Designing a minibinder for a bacterial MarR family transcriptional regulator

The starting design is a 63-residue binder with four helices, lying against a mostly helical surface of a MarR family transcriptional regulator. All structures and binding outcomes here come from computation, and none has been measured.

Target: MSYSLEQRRVYLDMIDQVGQRWLHLFRGDPEMYSAAYWDLLTSLWRAGQPMRKTDALAAMHGIRSAHTAGKYVDAAISRGLILEEDNPRDARSKVLRLAPQTQERLDAFFEEAVGDLVDAARRVEAHQD

Starting design: SLEELFEVVADPKLDLDEKLSRLMGYNFDLVEKYGLENVKKIRAEKDVDKRIDLEKKIAKEFQ

Modelled complex:
């Protein structure tokens, strides 16, 4: 490791803080603290527009079964985190989008998390011990 | 591992989106494997070397 113990502690604090920001988005619900919900919600956030349901299912990389991925989507809909709509381009398919409140929460999360990353890097560079 | 994660977050060639995904993956893996109560113990340890040793100790309990 090319960094001192103190510099590594700065990174560790940042890693923990970003994780806590995600937990707080969902009022501490440990079920939401999972890679599946991260993959689903951040893929929808990154898309910035409705996403075909099949693409959203595939975005959950750690889930090998479309059936299991579908259960995560159903749970997210049930929680009011995402909305399912008919695809205006293909009536046989569905699209997913973030609910407005989820969009706002994720906008804030990414702004703050990116800030944490940038601040940690700046502090590590400034603390060359 | 935490050591691998330090290399990722410190790497200037990786973009911020990849760093976020990797650090969040580490955080999710801790909770999935060990449960929130053990993760609280791990996060309470501020010394990086002791934190790594504590993670290894807890990992043995879940073998």
């Amino acid at each position: 490791m090319s960094y001192s113990l103190e510099q590594r502690r700065v990174y560790l604090d940042m890693i923990d803080q970003v994780g806590q920001r995600w937990l707080h988005l969902f009022r501490g619900d440990p079920e939401m603290y999972s890679a599946a919900y991260w993959d689903l919600l951040t893929s929808l956030w990154r898309a910035g527009q409705p996403m075909r349901k099949t693409d959203a299912l595939a975005a959950m990389h750690g889930i090998r079964s479309a059936h299991t991925a579908g259960k995560y989507v159903d749970a997210a809909i049930s929680r009011g985190l995402i909305l399912e709509e008919d695809n205006p381009r293909d009536a046989r398919s569905k699209v997913l989008r973030l609910a407005p409140q989820t969009q706002e929460r994720l906008d804030a999360f990414f702004e703050e998390a990116v800030g944490d990353l940038v601040d940690a890097a700046r502090r590590v560079e400034a603390h060359q011990d | 591992s935490l050591e691998e994660l330090f290399e990722v977050v410190a790497d200037p060639k990786l973009d911020l989106d990849e760093k976020l995904s990797r650090l969040m993956g580490y955080n999710f893996d801790l909770v999935e494997k060990y449960g929130l109560e053990n993760v609280k113990k791990i996060r309470a340890e501020k010394d990086v070397d002791k934190r790594i040793d504590l993670e290894k100790k807890i990992a043995k309990e879940f073998q």

The binder's first helix rests against target Y11, L12 and I15. Its second lays L20, L23, M24 and F28 across a hydrophobic patch that includes target V18, W22, W38 and F110. The third reaches target D16 and Y33, and the fourth forms salt bridges with target R8 and D16. Each candidate is compared with the reference, the best design so far. Changes are always to the binder.

1. The first candidate changes E to S at position 3, which has no lasting target contact, and F to M at position 6, which meets target R8, Y11, L12 and I15. Does this compromise predicted binding? No, it roughly matches the reference, which stays. M6 keeps those neighbors except R8, suggesting that a flexible hydrophobic chain can stand in for the ring.

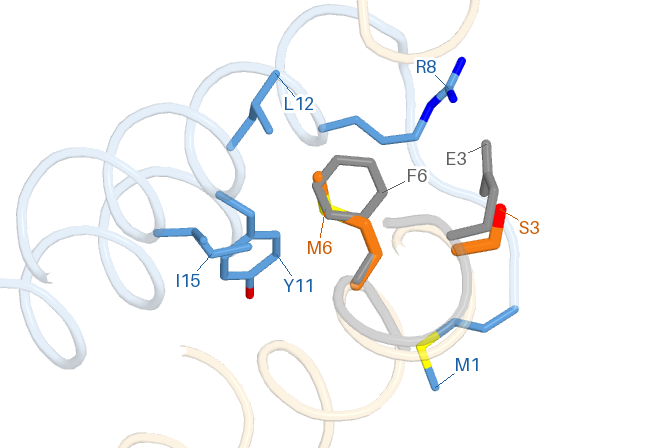
F to M at position 6 and E to S at 3 near target R8, Y11, L12 and I15, with old side chains gray, new ones orange and target residues blue. Only one of the repeated predictions is pictured each time, with dashes for its possible hydrogen bonds; the text counts only contacts that most of the models share.

2. Take L to F at position 2, which touches target L12, with E to K at position 3, which stays clear of the target. What does this do to the modelled interaction? It loosens it, so neither change is kept. F2 reaches target I15 while binder F6 loses it, so the rings may compete for space. K3 finds no partner.

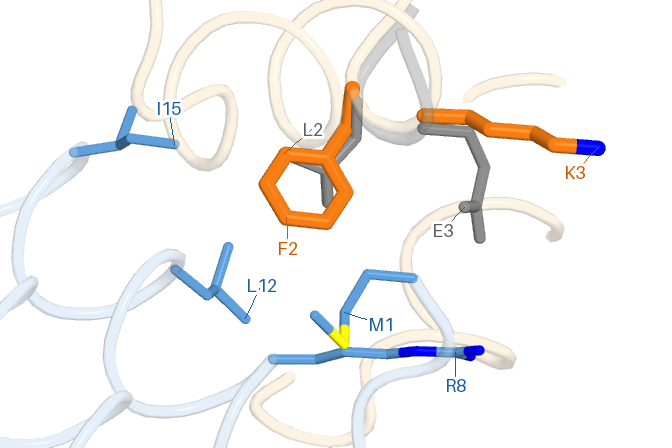
L to F at position 2 and E to K at 3, with target R8, L12 and I15.

3. Binder M24 lies against target V18, G19, W22 and W38, and binder N27 hydrogen-bonds to the backbone of target I15. Do M to F at position 24 and N to W at position 27 leave the target bound more firmly? No, far less firmly by prediction, and the candidate is dropped. No reliable bound arrangement emerges. Two larger, stiffer side chains may overcrowd the center of the interface.

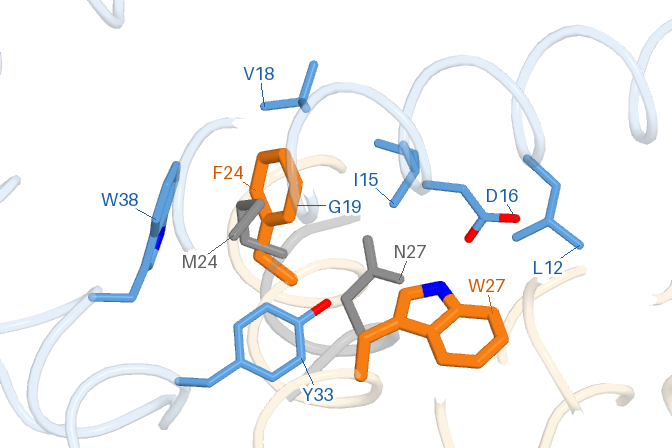
M to F at position 24 and N to W at 27, with target I15, V18, G19 and W38.

4. This candidate changes D to Y at position 17, previously without a partner, and R to M at position 43, which touches target D16 and hydrogen-bonds to target Y33. Is predicted binding compromised? No, it improves, and this becomes the reference. Y17 hydrogen-bonds to target T42 and lies against R46 and F110, while M43 spans target D16, G19, Q20 and Y33. Both plausibly bury more surface, and either could account for the gain.

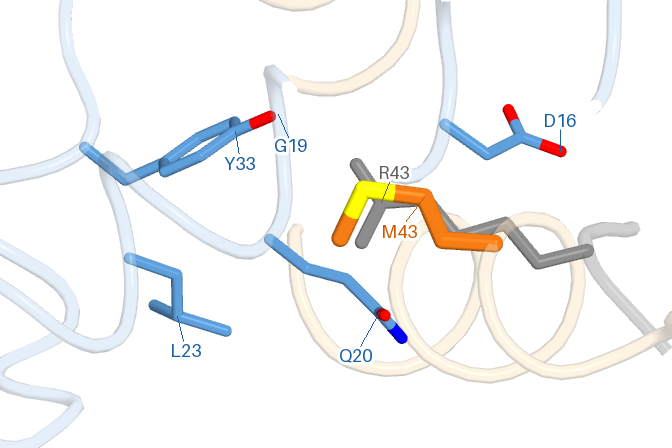
R to M at position 43, with target D16, G19, Q20 and Y33.

5. Consider E to M at position 7, beside target Y3, and V to W at position 31, beside target Y33. What happens to the computed interaction? Nothing notable; it holds, and the reference stands. M7 only grazes the target. W31 adds target L23 and P30, but binder L36 loses P30 and Y33, so the tryptophan may simply take over its neighbor's job.

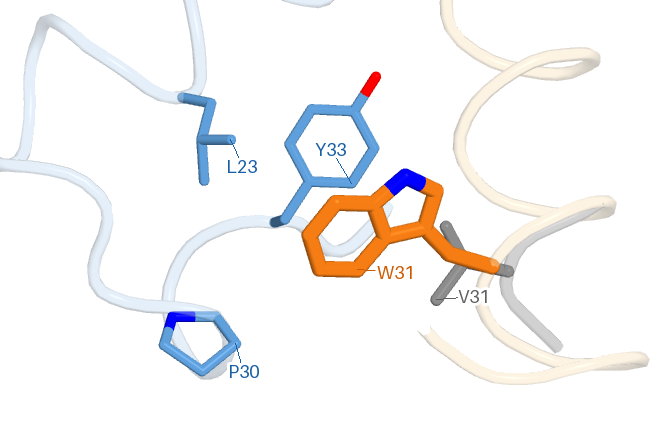
V to W at position 31, with target L23, P30 and Y33.

6. Now M becomes E at position 43, which covers target D16, G19, Q20 and Y33, and I becomes L at position 52, which touches target L12. Is the target expected to be held more firmly? No, much less firmly, and both changes are discarded. The binder cannot be placed with any certainty. A carboxylate close to target D16 is a plausible cause, though the leucine may contribute.

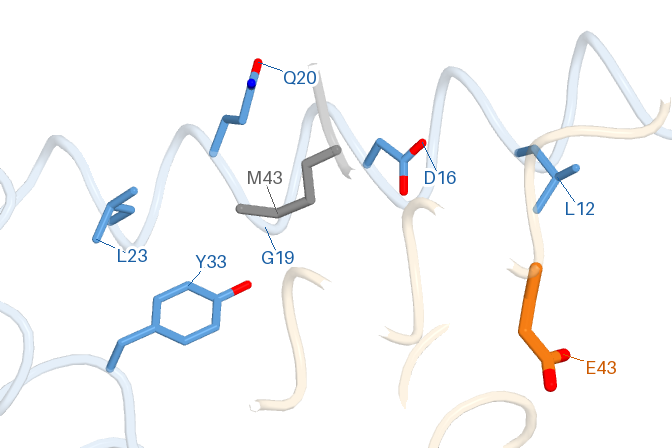
M to E at position 43, overlaid on the reference's pose, with target D16, G19, Q20 and Y33.

7. Binder K46, in a loop, brushes target D13, while binder R51 touches target L12 and forms a salt bridge with D16. Do K to R at position 46 and R to E at position 51 compromise predicted binding? Yes, and the reference stays. R46 just reaches target R9, and E51 falls out of contact. Reversing the charge opposite target D16 probably replaces attraction with repulsion.

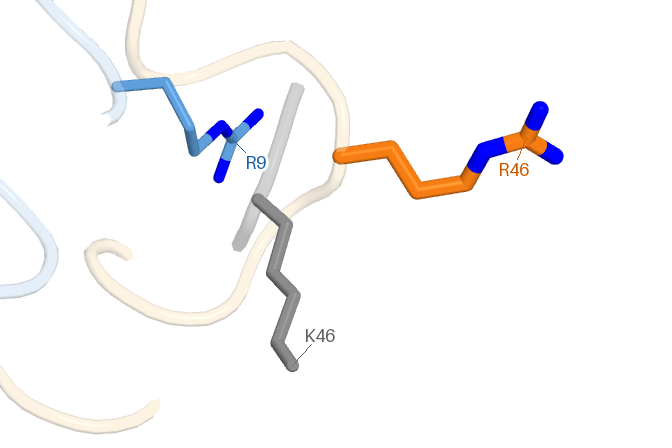
K to R at position 46 near target R9, with the old binder overlaid on the new pose.

8. Try L to V at position 5, against target I15, and L to F at position 36, against target P30 and Y33. What does the pair do to the modelled interaction? It tightens it, and both changes carry forward. V5 retains only light contact, while F36 also reaches target L23. Elsewhere, binder D15 gains a salt bridge with target R46. The ring may fill its hydrophobic corner better, though its effect is not isolated.

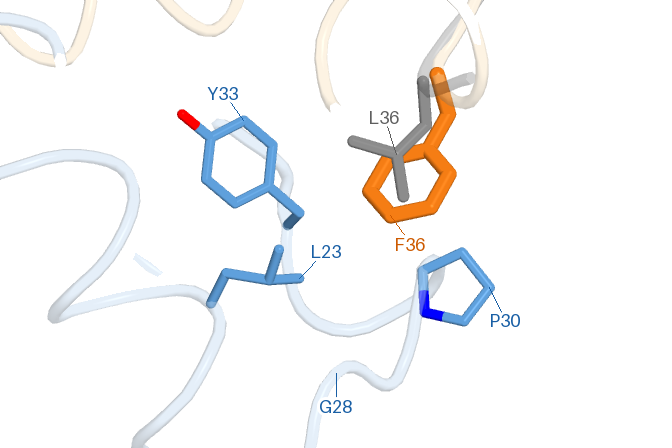
L to F at position 36, with target L23, P30 and Y33.

9. Binder L2 touches target L12, and binder E7 skims target M1 and Y3. With L to K at position 2 and E to F at position 7, is the predicted hold firmer? No, it is weaker, so the reference remains. F7 settles against target M1 and Y3, but K2 leaves L12, and binder V9, L20 and L23 each lose contact area. The gain at the target's terminus may not repay these hydrophobic losses.

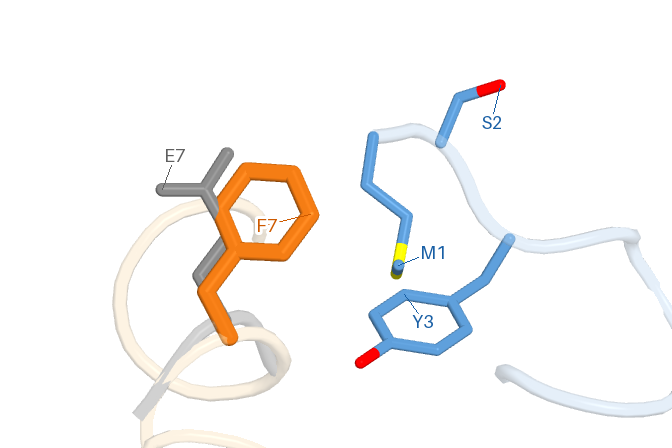
E to F at position 7, with target M1, S2 and Y3.

10. Next come Y to F at position 17, which hydrogen-bonds to target T42, and M to I at position 43, which meets target G19, Q20 and Y33. Does computed binding suffer? Yes, and neither is kept. F17 retains the ring's neighbors but lacks the hydroxyl for the hydrogen bond. The shorter, branched I43 touches only target D16. Either loss could explain the decline.

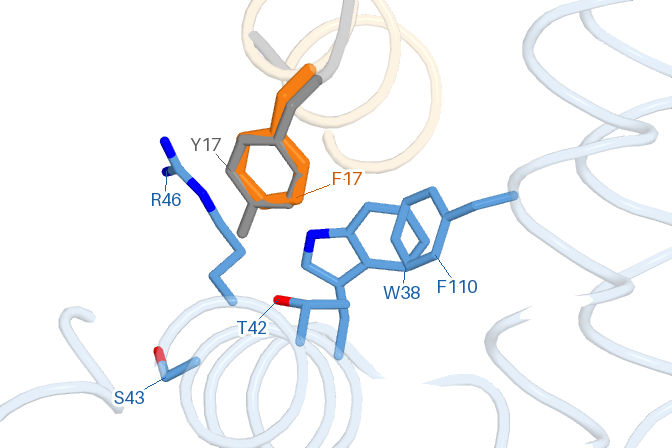
Y to F at position 17, with target T42, R46 and F110.

11. Here E becomes D at position 7, lightly touching target M1 and Y3, and L becomes A at position 16, resting on target V114 and L117. How does the predicted interaction respond? It tightens, giving a new reference. D7 hydrogen-bonds to target Y3, including through the backbone, while A16 only brushes the leucine's former partners. The shorter acid may be better placed, and the leucine's bulk appears dispensable.

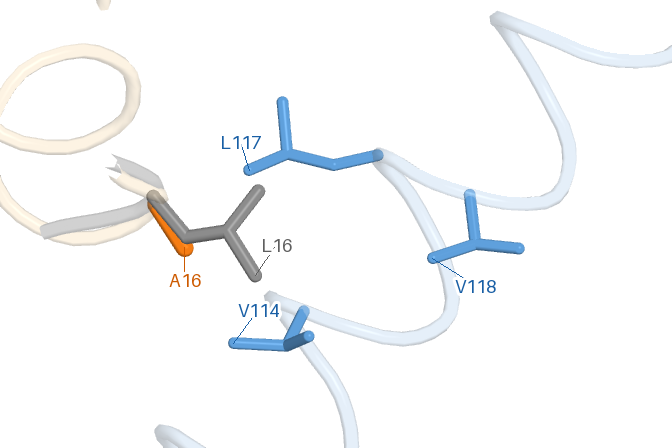
L to A at position 16, with target V114, L117 and V118.

12. In this reference, binder E3 forms a salt bridge with target R8, and binder L2 still touches target L12. Do L to W at position 2 and E to V at position 3 give a firmer modelled grip? No, a far weaker one, and they are set aside. W2 keeps L12, but V3 trades the bridge for contact with target M1. Binder V9, L20 and L23 lose partners too, suggesting that the disturbance spreads into the core.

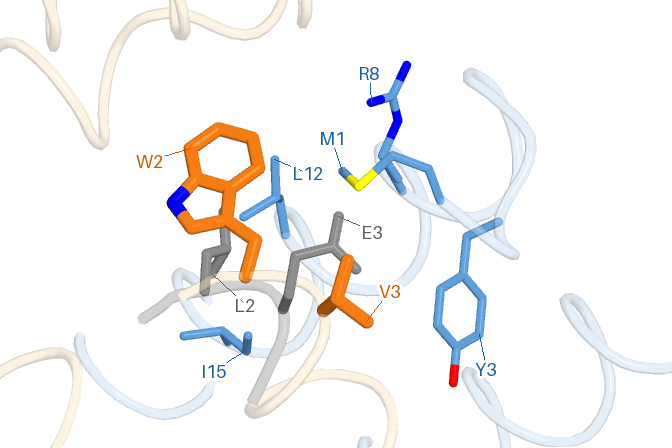
E to V at position 3 and L to W at 2, with target M1, R8 and L12.

13. Suppose E becomes R at position 3, opposite target R8, and F becomes Y at position 36, against target L23, P30 and Y33. Is predicted binding compromised? Yes, so the reference stands. R3 turns to target M1 and Y3, hydrogen-bonding to the M1 backbone, and both Y36 and binder M43 lose target Y33. The missing salt bridge or a hydroxyl in a hydrophobic corner could be responsible.

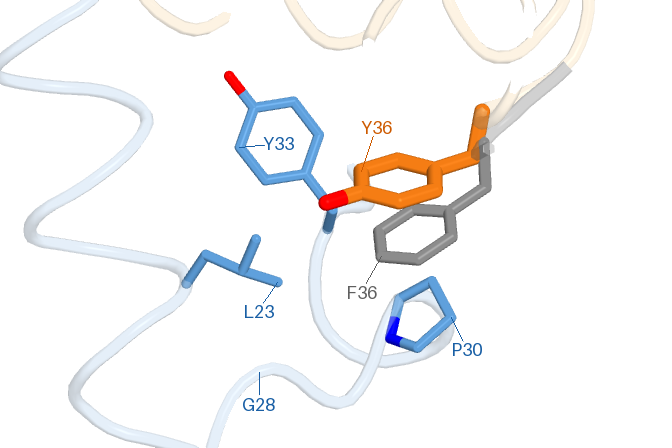
F to Y at position 36, with target L23, P30 and Y33.

14. Binder Y17 engages target T42, R46 and F110, while binder I42 grazes target D16. What do Y to R at position 17 and I to V at position 42 do to the computed interaction? They loosen it greatly and are not retained. R17 leaves the tyrosine's partners for target W45, and V42 loses contact. A positive charge probably sits poorly beside target R46.

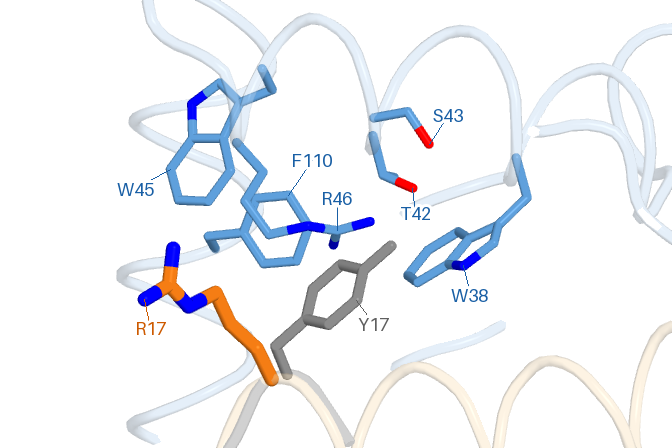
Y to R at position 17, with target T42, W45, R46 and F110.

15. This candidate changes S to V at position 21, which hydrogen-bonds to target W38, and D to W at position 49, which forms a salt bridge with target R9. Is the target predicted to be bound more firmly? No, far less firmly, and the reference stays. V21 merely brushes W38, and W49 meets target L5. Binder D7 and Y17 also lose hydrogen bonds, so the new hydrophobic contact seems poor compensation for the polar ones.

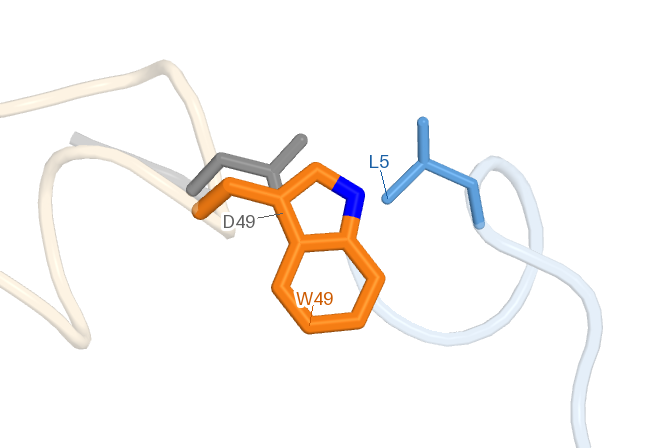
D to W at position 49 near target L5, with the old binder overlaid on the new pose.

16. Take N to W at position 27, hydrogen-bonded to the backbone of target I15, with F to L at position 36, against target L23, P30 and Y33. Does this compromise modelled binding? Yes, and neither change is kept. W27 preserves the hydrogen bond and lies against target I15, D16 and G19, while L36 keeps the ring's neighbors. Binder D49 loses its bridge to target R9, but the local contacts do not explain the decline.

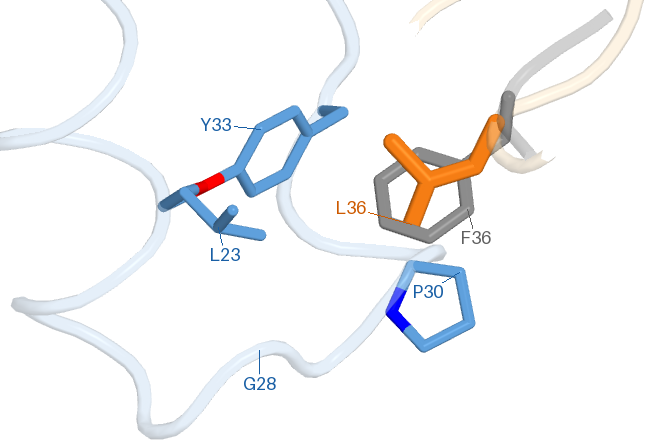
F to L at position 36, with target L23, P30 and Y33.

The best design is candidate 11, which carries V5, D7, A16, Y17, F36 and M43. It is predicted to bind far better than the start, with a confidently modelled interface.

Final design: SLEEVFDVVADPKLDAYEKLSRLMGYNFDLVEKYGFENVKKIMAEKDVDKRIDLEKKIAKEFQ

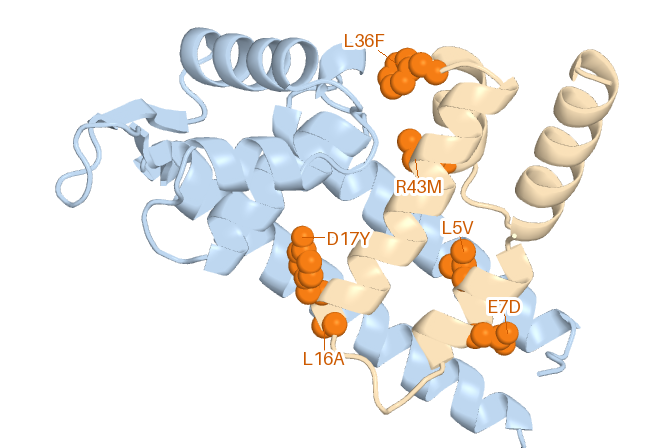
The final complex, with the target pale blue, the binder pale orange and side chains that differ from the start as orange spheres.

The predictions favor a hydrophobic center, with binder L20, L23, M24 and F28 covering the patch around target V18, W22, W38 and F110. Binder L2 and F6 extend it toward target Y11, L12 and I15, with methionine apparently tolerated at 6. They also favor tyrosine at 17 for target T42 and R46, phenylalanine at 36 for target L23, P30 and Y33, and methionine at 43 for target G19, Q20 and Y33. Small residues suffice at 5 and 16.

Around this center, the preferred design matches polar partners: binder E3 with target R8, D7 with Y3, D15 with R46, S21 with W38, N27 with the I15 backbone, D49 with R9, and R51 with D16. Because changes came in pairs, individual preferences remain inferences. The predictions argue against acids facing target D16, arginine facing target R46, large rings at binder positions 2, 24 and 27, and trading a hydrogen bond or salt bridge for hydrophobic bulk at positions 3, 21 and 49.